# Minibinder swaps against a phage tail assembly chaperone-like domain

The target is a phage tail assembly chaperone-like domain-containing protein.

Target sequence: MARYKTVATPDGQTNVEIVGDELAALEASEAAYEAGRVDRAMAVMRDQRNKKLAECDWWSCSDSPTMTDEQTTYRQALRDLPATVPTPPVDDIDAMENWPTWPDKP

Starting binder: SEELIRKLKNTIKVLKNLMSKLAIPIQKEKDGEKLEEDELSPPEARFQIEEHSKLAAALTAEIAAQ

Folding the sequences together gives this model.
């Protein structure tokens, strides 16, 4: 299947076919991108998890009350999440929308 | 010539507009958002931004040489 890139002209834009080494490089980049979908989903989840931990970091300050069992369980569940989640179901839109299952914040 | 410079500037303007539109799927990748059906994949968008950036730089140099 022919691949095209958009090229600017003074009056607008037109399409030019991508061929040869340029096409091969584009296809290799696309293949690498597809191969990385699971890893990128995990990275996004880890970033979200880190934000949730930061939101409750004040629970462990020395001048705060001792954390409840529920607070301790929540923070541990967040820390464990990358190891406990199923592999991101990247090919299933509905499943991916419900991935991961976040622990309930107390 | 004045007309050549005008044409080069118009082409640069079109290139910058194309690059700003191509940045959308790239930003969605960083934010973890889903792409629309008609949006280019991030690698294709990066490829086209690089091509447009190279051309814009060459045209800017041509204007300066006038």
């Amino acid at each position: 299947m022919a691949r095209y890139k958009t090229v600017a002209t003074p009056d607008g834009q037109t399409n030019v076919e991508i061929v040869g080494d340029e096409l091969a490089a584009l296809e290799a980049s696309e293949a690498a991108y597809e191969a990385g979908r699971v890893d990128r989903a995990m990275a996004v989840m880890r970033d979200q998890r880190n934000k949730k931990l930061a939101e409750c970091d004040w629970w462990s300050c020395s001048d705060s009350p001792t954390m409840t069992d529920e607070q301790t369980t929540y923070r541990q569940a967040l820390r464990d999440l990358p190891a406990t989640v199923p592999t991101p179901p990247v090919d299933d839109i509905d499943a991916m929308e419900n991935w991961p299952t976040w622990p309930d914040k107390p | 010539s004045e007309e050549l410079i005008r044409k080069l500037k118009n082409t640069i303007k079109v290139l910058k507009n194309l690059m700003s539109k191509l940045a959308i799927p790239i930003q969605k990748e960083k934010d973890g958002e889903k792409l629309e059906e008609d949006e280019l994949s991030p690698p294709e968008a990066r490829f086209q931004i690089e091509e447009h950036s190279k051309l814009a730089a060459a045209l800017t140099a041509e204007i300066a040489a006038q």

All structures and binding outcomes here are computed predictions, not measurements.

## Step 1: p.Glu29Ser, p.Glu51Val

This pair is predicted to weaken binding relative to the starting design, which remains the reference, meaning the best design so far. Each binder helix loses an acidic side chain, but neither design docks convincingly, so contacts cannot explain the difference.

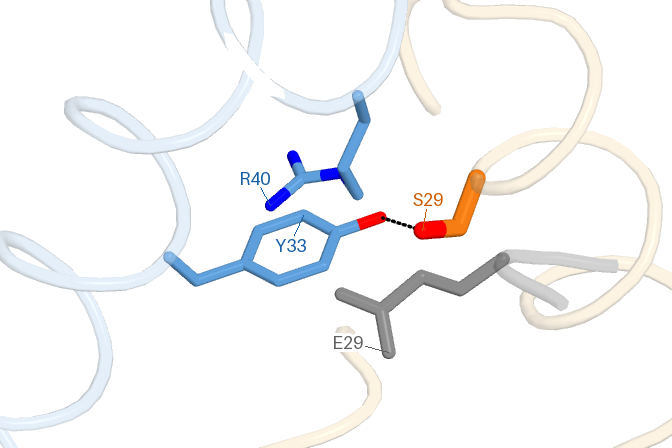
The swap p.Glu29Ser near target Tyr33 and Arg40, with the old side chain gray, the new one orange and target residues blue. Each close-up shows one of several predicted models, with close polar atoms joined by dashes; the text counts only contacts that most of the models share.

## Step 2: p.Asn10Lys, p.Glu29Ser, p.Lys34Arg, p.Ser41Asp

These swaps are expected to hurt and are dropped. Binder helix 1 becomes more positive, while the loop exchanges one basic residue for another and gains an acid. The binder's placement stays uncertain.

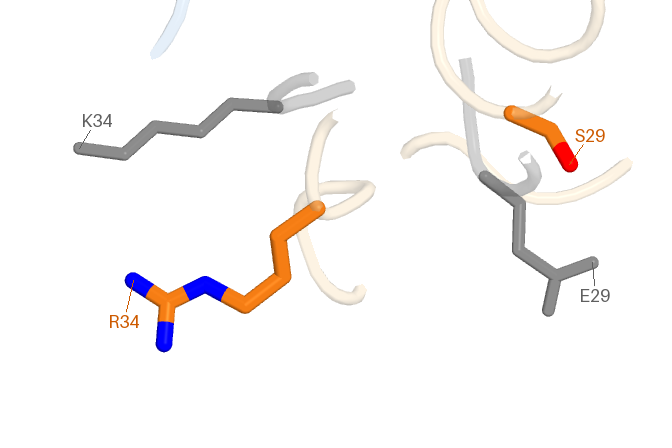
The swaps p.Glu29Ser and p.Lys34Arg, with the two designs superimposed.

## Step 3: p.Thr11Gln, p.Val14Ile, p.Pro43His, p.Glu51Lys

Predicted binding is weaker, and the reference stands. Two side chains on binder helix 1 grow, while helix 2 loses a proline and reverses a charge. There is no dependable interface to interpret.

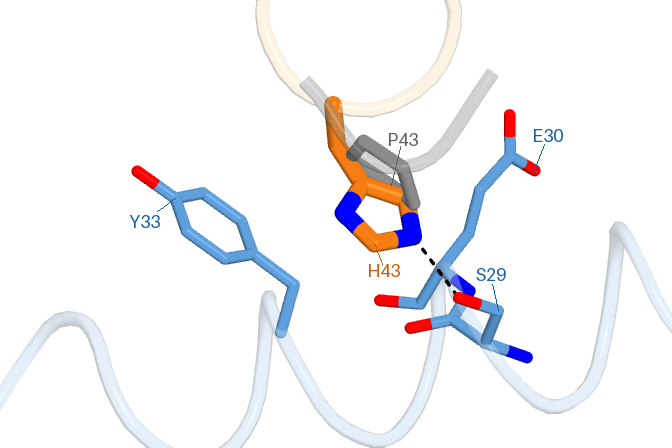
The swap p.Pro43His beside target Ser29, Glu30 and Tyr33.

## Step 4: p.Leu18Ile, p.Gln48Leu

The variant is inferior by the score and is set aside. Changing the branching of a side chain on binder helix 1 and making helix 2 more hydrophobic leaves the binding mode unresolved.

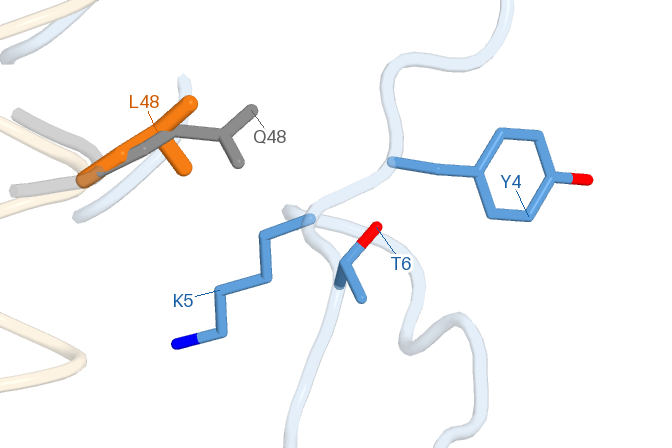
The swap p.Gln48Leu beside target Tyr4, Lys5 and Thr6.

## Step 5: p.Lys7His, p.Glu51Ser, p.His52Asn, p.Glu62Ala

Together these are predicted to strengthen binding greatly, and all four enter the new reference. The binder now has a well-defined placement. His7 on helix 1 lies against target Ala8, Thr9 and Pro10 and hydrogen-bonds to the Ala8 backbone. On helix 2, Ser51 hydrogen-bonds to target Lys5 and Asn52 to the backbone of target Thr6, while Ala62 makes no lasting contact.

Compact polar side chains plausibly suit this target strand because they can pair with its exposed backbone groups. No single swap can be given the credit.

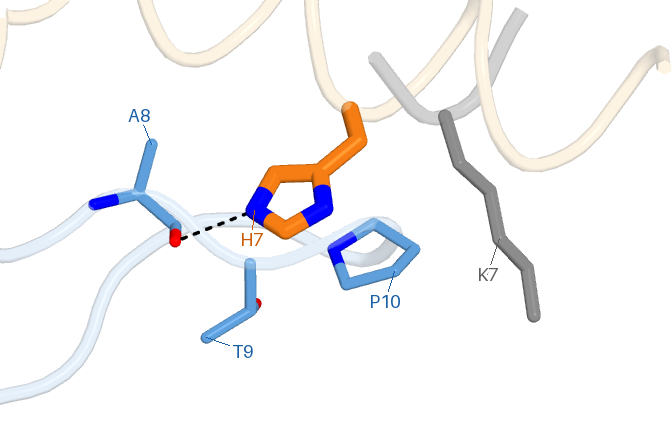
The swap p.Lys7His near target Ala8, Thr9 and Pro10, with the designs superimposed.

## Step 6: p.Glu3Gln, p.His7Phe, p.Glu29Asp, p.Phe47Tyr

This set is predicted to be strongly deleterious and is discarded. Binder Gln3 loses the contact Glu3 has with target Pro10. Phe7 still meets that proline, but its ring cannot make histidine's hydrogen bond. The shorter Asp29 keeps a hydrogen bond to target Tyr33 but loses the salt bridge to target Arg40. On helix 2, Tyr47 gains a hydrogen bond to target Glu22 while giving up packing against Glu22 and Leu26. The losses apparently outweigh the new bond.

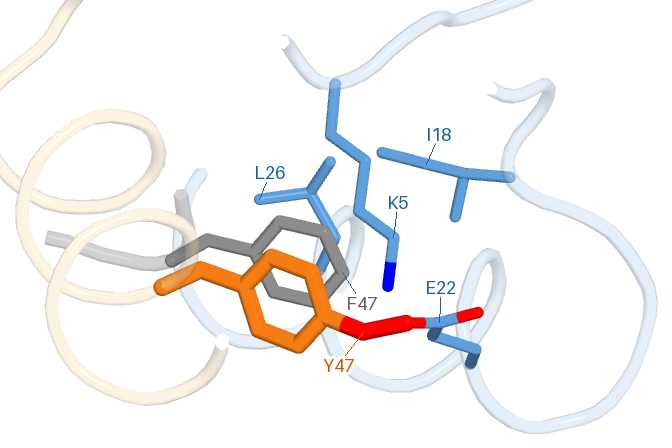
The swap p.Phe47Tyr among target Lys5, Ile18, Glu22 and Leu26.

## Step 7: p.Pro42Val, p.Pro43Val

Predicted binding is much weaker, so the prolines stay. In the reference both sit at the start of binder helix 2 against target Tyr33, and Pro43 also meets target Ser29 and Glu30. With valines, the binder cannot be placed reliably. Proline rings restrict the backbone and stack well on aromatic rings, and either property may matter here.

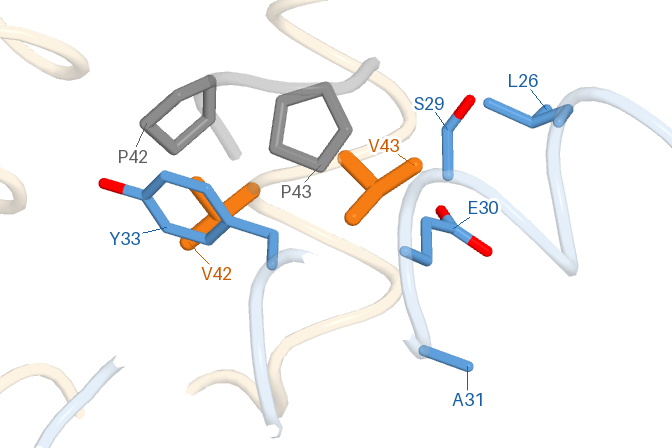
The swaps p.Pro42Val and p.Pro43Val in an overlay near target Ser29, Glu30 and Tyr33.

## Step 8: p.Glu29Gln, p.Ser41Pro

The pair is expected to hurt badly and is not kept. In the reference, binder Glu29 bonds to target Tyr33 and Arg40, while loop residue Ser41 only grazes target Glu30. The variant has no trustworthy docking. Neutral glutamine cannot form the salt bridge, and a third consecutive proline may distort the turn into helix 2.

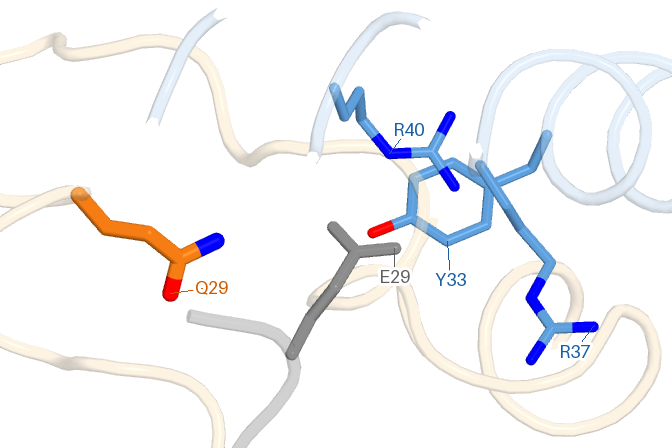
The swap p.Glu29Gln in an overlay near target Tyr33, Arg37 and Arg40.

## Step 9: p.Glu3Asp, p.Thr11Val, p.Glu29Leu, p.Asn52Val

This variant is inferior by the score, leaving the reference unchanged. Binder Leu29 forfeits the bonds to target Tyr33 and Arg40, Val52 loses the hydrogen bond to target Thr6, and Asp3 hardly reaches target Pro10. In return, binder Val11 and Leu55 settle against target Ala8, and binder Gln48 bonds to the backbone of target Tyr4. These gains seem too small to replace the lost polar contacts.

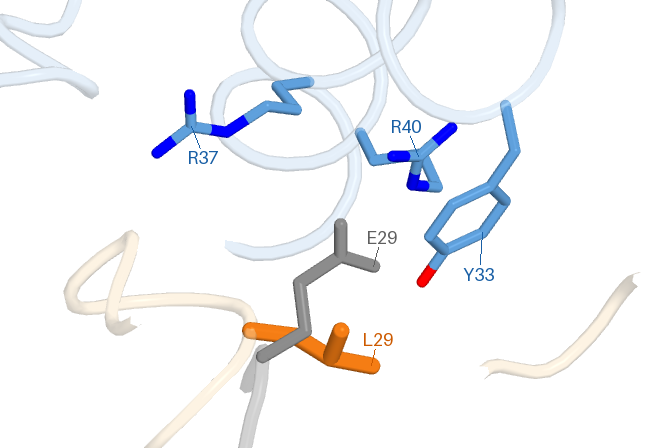
The swap p.Glu29Leu beside target Tyr33, Arg37 and Arg40.

## Step 10: p.Glu3Lys, p.Pro25Ala

The pair is predicted to be highly beneficial, and both swaps join the reference. Binder Lys3 rests on target Pro10 as glutamate does, and position 25 has no persistent target contact before or after. The differences lie elsewhere: binder Thr11, Glu29 and Lys30 gain packing against target Ala8, Tyr33 and Val44 respectively, while binder Phe47 loses contact with target Lys5.

Removing a proline from helix 1 may let that helix fit the target better, and lysine may suit the neighbourhood of target Asp11 better than an acid does. This step cannot separate the two ideas.

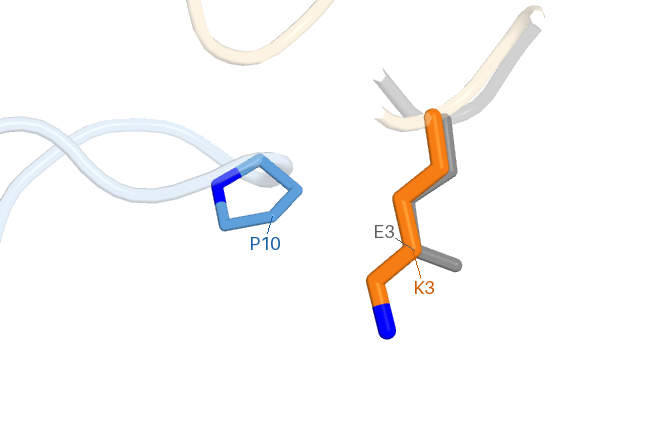
The swap p.Glu3Lys beside target Pro10.

## Step 11: p.Pro43Thr, p.Glu44Asp, p.Phe47Tyr, p.Asn52Phe

These swaps are predicted to weaken binding sharply and are dropped. All alter contact points on binder helix 2. In the reference, Pro43 and Phe47 lie along a target helix, Glu44 forms a salt bridge with target Arg3, and Asn52 bonds to the backbone of target Thr6 and Ala8. A phenylalanine side chain cannot replace those hydrogen bonds, but the variant's placement is too uncertain to assign blame.

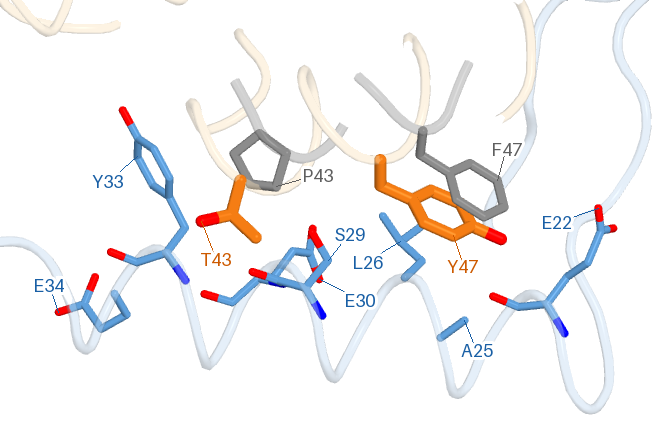
The swaps p.Pro43Thr and p.Phe47Tyr in an overlay near target Glu22, Leu26, Glu30 and Tyr33.

## Step 12: p.Lys30Met, p.Pro42Leu, p.Glu44Ser, p.Leu55Ile

The result is far inferior by the score, and the reference holds. Binder Met30 lets go of target Val44, Ser44 cannot keep the salt bridge to target Arg3, and Ile55 leaves target Ala8 and merely brushes Val7. Leu42 preserves the contact with target Tyr33. Binder Val14 picks up target Thr6 and Gln13, but binder Thr11, Pro43 and Ser51 each lose a contact, suggesting a poorer fit along both helices.

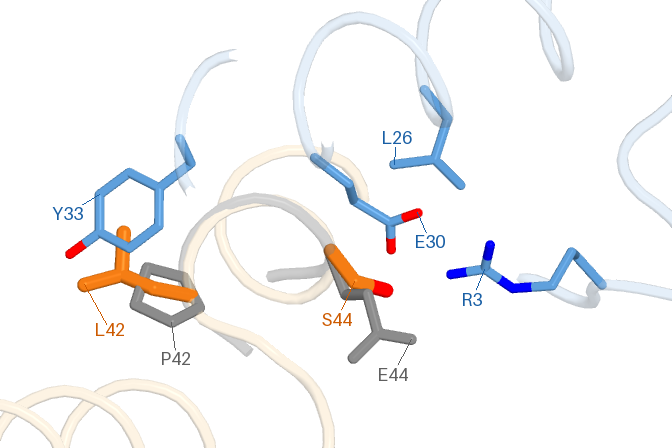
The swaps p.Glu44Ser and p.Pro42Leu with target Arg3, Leu26, Glu30 and Tyr33.

## Step 13: p.Val14Lys, p.Glu44Arg, p.Phe47Tyr, p.Gln48Met

Predicted binding is weaker, so none is carried forward. Binder Arg44 bonds to the backbone of target Tyr4 but puts a positive charge beside target Arg3, probably turning attraction into repulsion. Met48 stays against target Lys5 yet lacks glutamine's hydrogen bond to target Thr6, and binder Asn52 loses its Thr6 bond too. Binder position 14 moves from target Ala8 to Thr6 and Val7, and binder His7 and Thr11 also stop packing against Ala8. Tyr47 keeps the ring's contacts and adds a hydrogen bond to target Glu22, without rescuing the set.

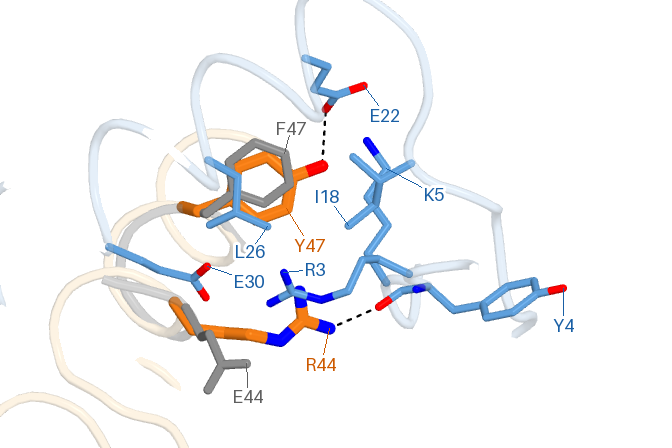
The swaps p.Phe47Tyr and p.Glu44Arg with target Arg3, Tyr4, Ile18, Glu22 and Leu26.

## Step 14: p.Lys3Leu, p.Arg6Met, p.Thr11Tyr, p.Gln48Leu

This combination is expected to hurt severely and is rejected. The binder shifts, and none of the new side chains holds on to the target. Gone are binder Arg6's salt bridge to target Asp11 and hydrogen bond to Pro10, binder Gln48's bond to target Thr6, and the packing of binder Lys3 and Thr11. Binder Ser51, Asn52 and Leu55 also lose contacts. The original polar groups may be what aligns the binder along the target strand and loop.

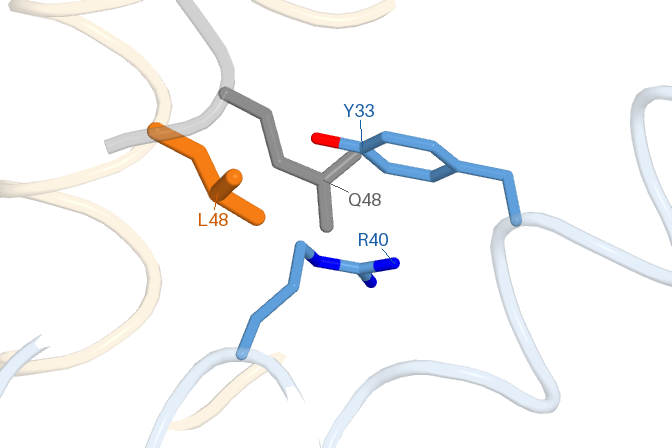
The swap p.Gln48Leu near target Tyr33 and Arg40, with the designs superimposed.

## Step 15: p.His7Val, p.Glu29Asp, p.Glu44Trp, p.Phe47Trp

The set is predicted to be highly deleterious, and the reference is retained. Of histidine's contacts, binder Val7 keeps only target Pro10. Trp44 exchanges the salt bridge for packing against target Arg3 and Leu26 and a backbone bond to Tyr4, while binder Trp47 trades target Leu26 for Lys5. Smaller contacts rearrange, and binder Ser51 loses its hydrogen bond. Binder Asp29 does reach target Arg40 this time, so the cost more likely comes from losing histidine or adding bulky rings.

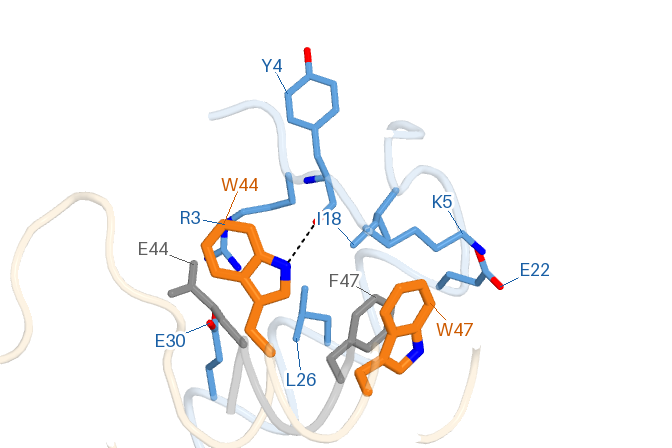
The swaps p.Glu44Trp and p.Phe47Trp with target Arg3, Tyr4, Lys5, Ile18, Glu22 and Leu26.

## Step 16: p.Arg6Lys, p.His7Ser, p.Phe47Met, p.Leu55Met

Predicted binding is far weaker, and the swaps are dropped. Binder Lys6 touches target Pro10 but lacks arginine's bonds to Pro10 and Asp11, suggesting that charge alone is not enough. Small Ser7 only skims the surface histidine covers. Met47 keeps target Ile18 and Leu26 but loses Glu22, and binder Met55 leaves target Ala8. Binder Thr11, Ser51 and Asn52 also lose contacts with the target strand.

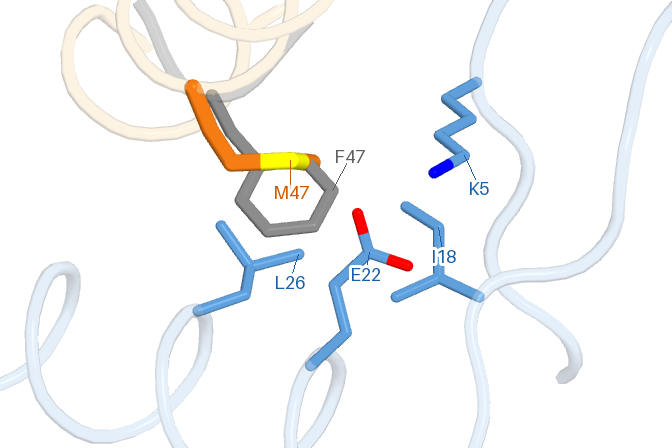
The swap p.Phe47Met among target Lys5, Ile18, Glu22 and Leu26.

## The resulting design

The best design is the reference from step 10, with far stronger predicted binding than the start and a confidently modelled interface. It carries p.Glu3Lys, p.Lys7His, p.Pro25Ala, p.Glu51Ser, p.His52Asn and p.Glu62Ala.

Final binder: SEKLIRHLKNTIKVLKNLMSKLAIAIQKEKDGEKLEEDELSPPEARFQIESNSKLAAALTAAIAAQ

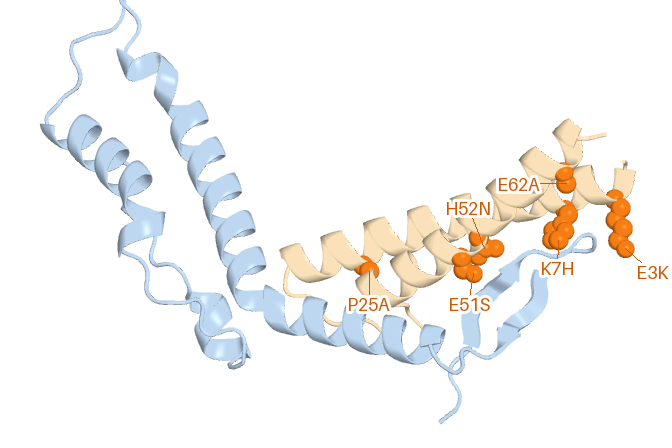
The whole final complex, with the target pale blue, the binder pale orange and side chains that differ from the start as orange spheres.

## What this target wants from a binder

Every step combines swaps, so preferences at single positions are inferences. Along the target's Lys5 to Asp11 stretch, the predictions favor side chains that donate or accept hydrogen bonds, mostly with the backbone: binder Arg6, His7, Asn10, Gln48, Ser51 and Asn52. Around these, binder Thr11, Val14 and Leu55 cover target Ala8, and binder Lys3 rests on target Pro10.

Elsewhere they favor glutamates at binder positions 29 and 44, facing target Arg40 and Arg3, prolines at 42 and 43 against target Tyr33, and phenylalanine at 47 against target Ile18, Glu22 and Leu26. Alanine rather than proline at binder position 25 accompanies a closer fit of helix 1.

They disfavor combinations that replace the hydrogen-bonding residues with hydrophobic ones, remove or reverse the paired charges, disturb the proline pair, or substitute Phe47.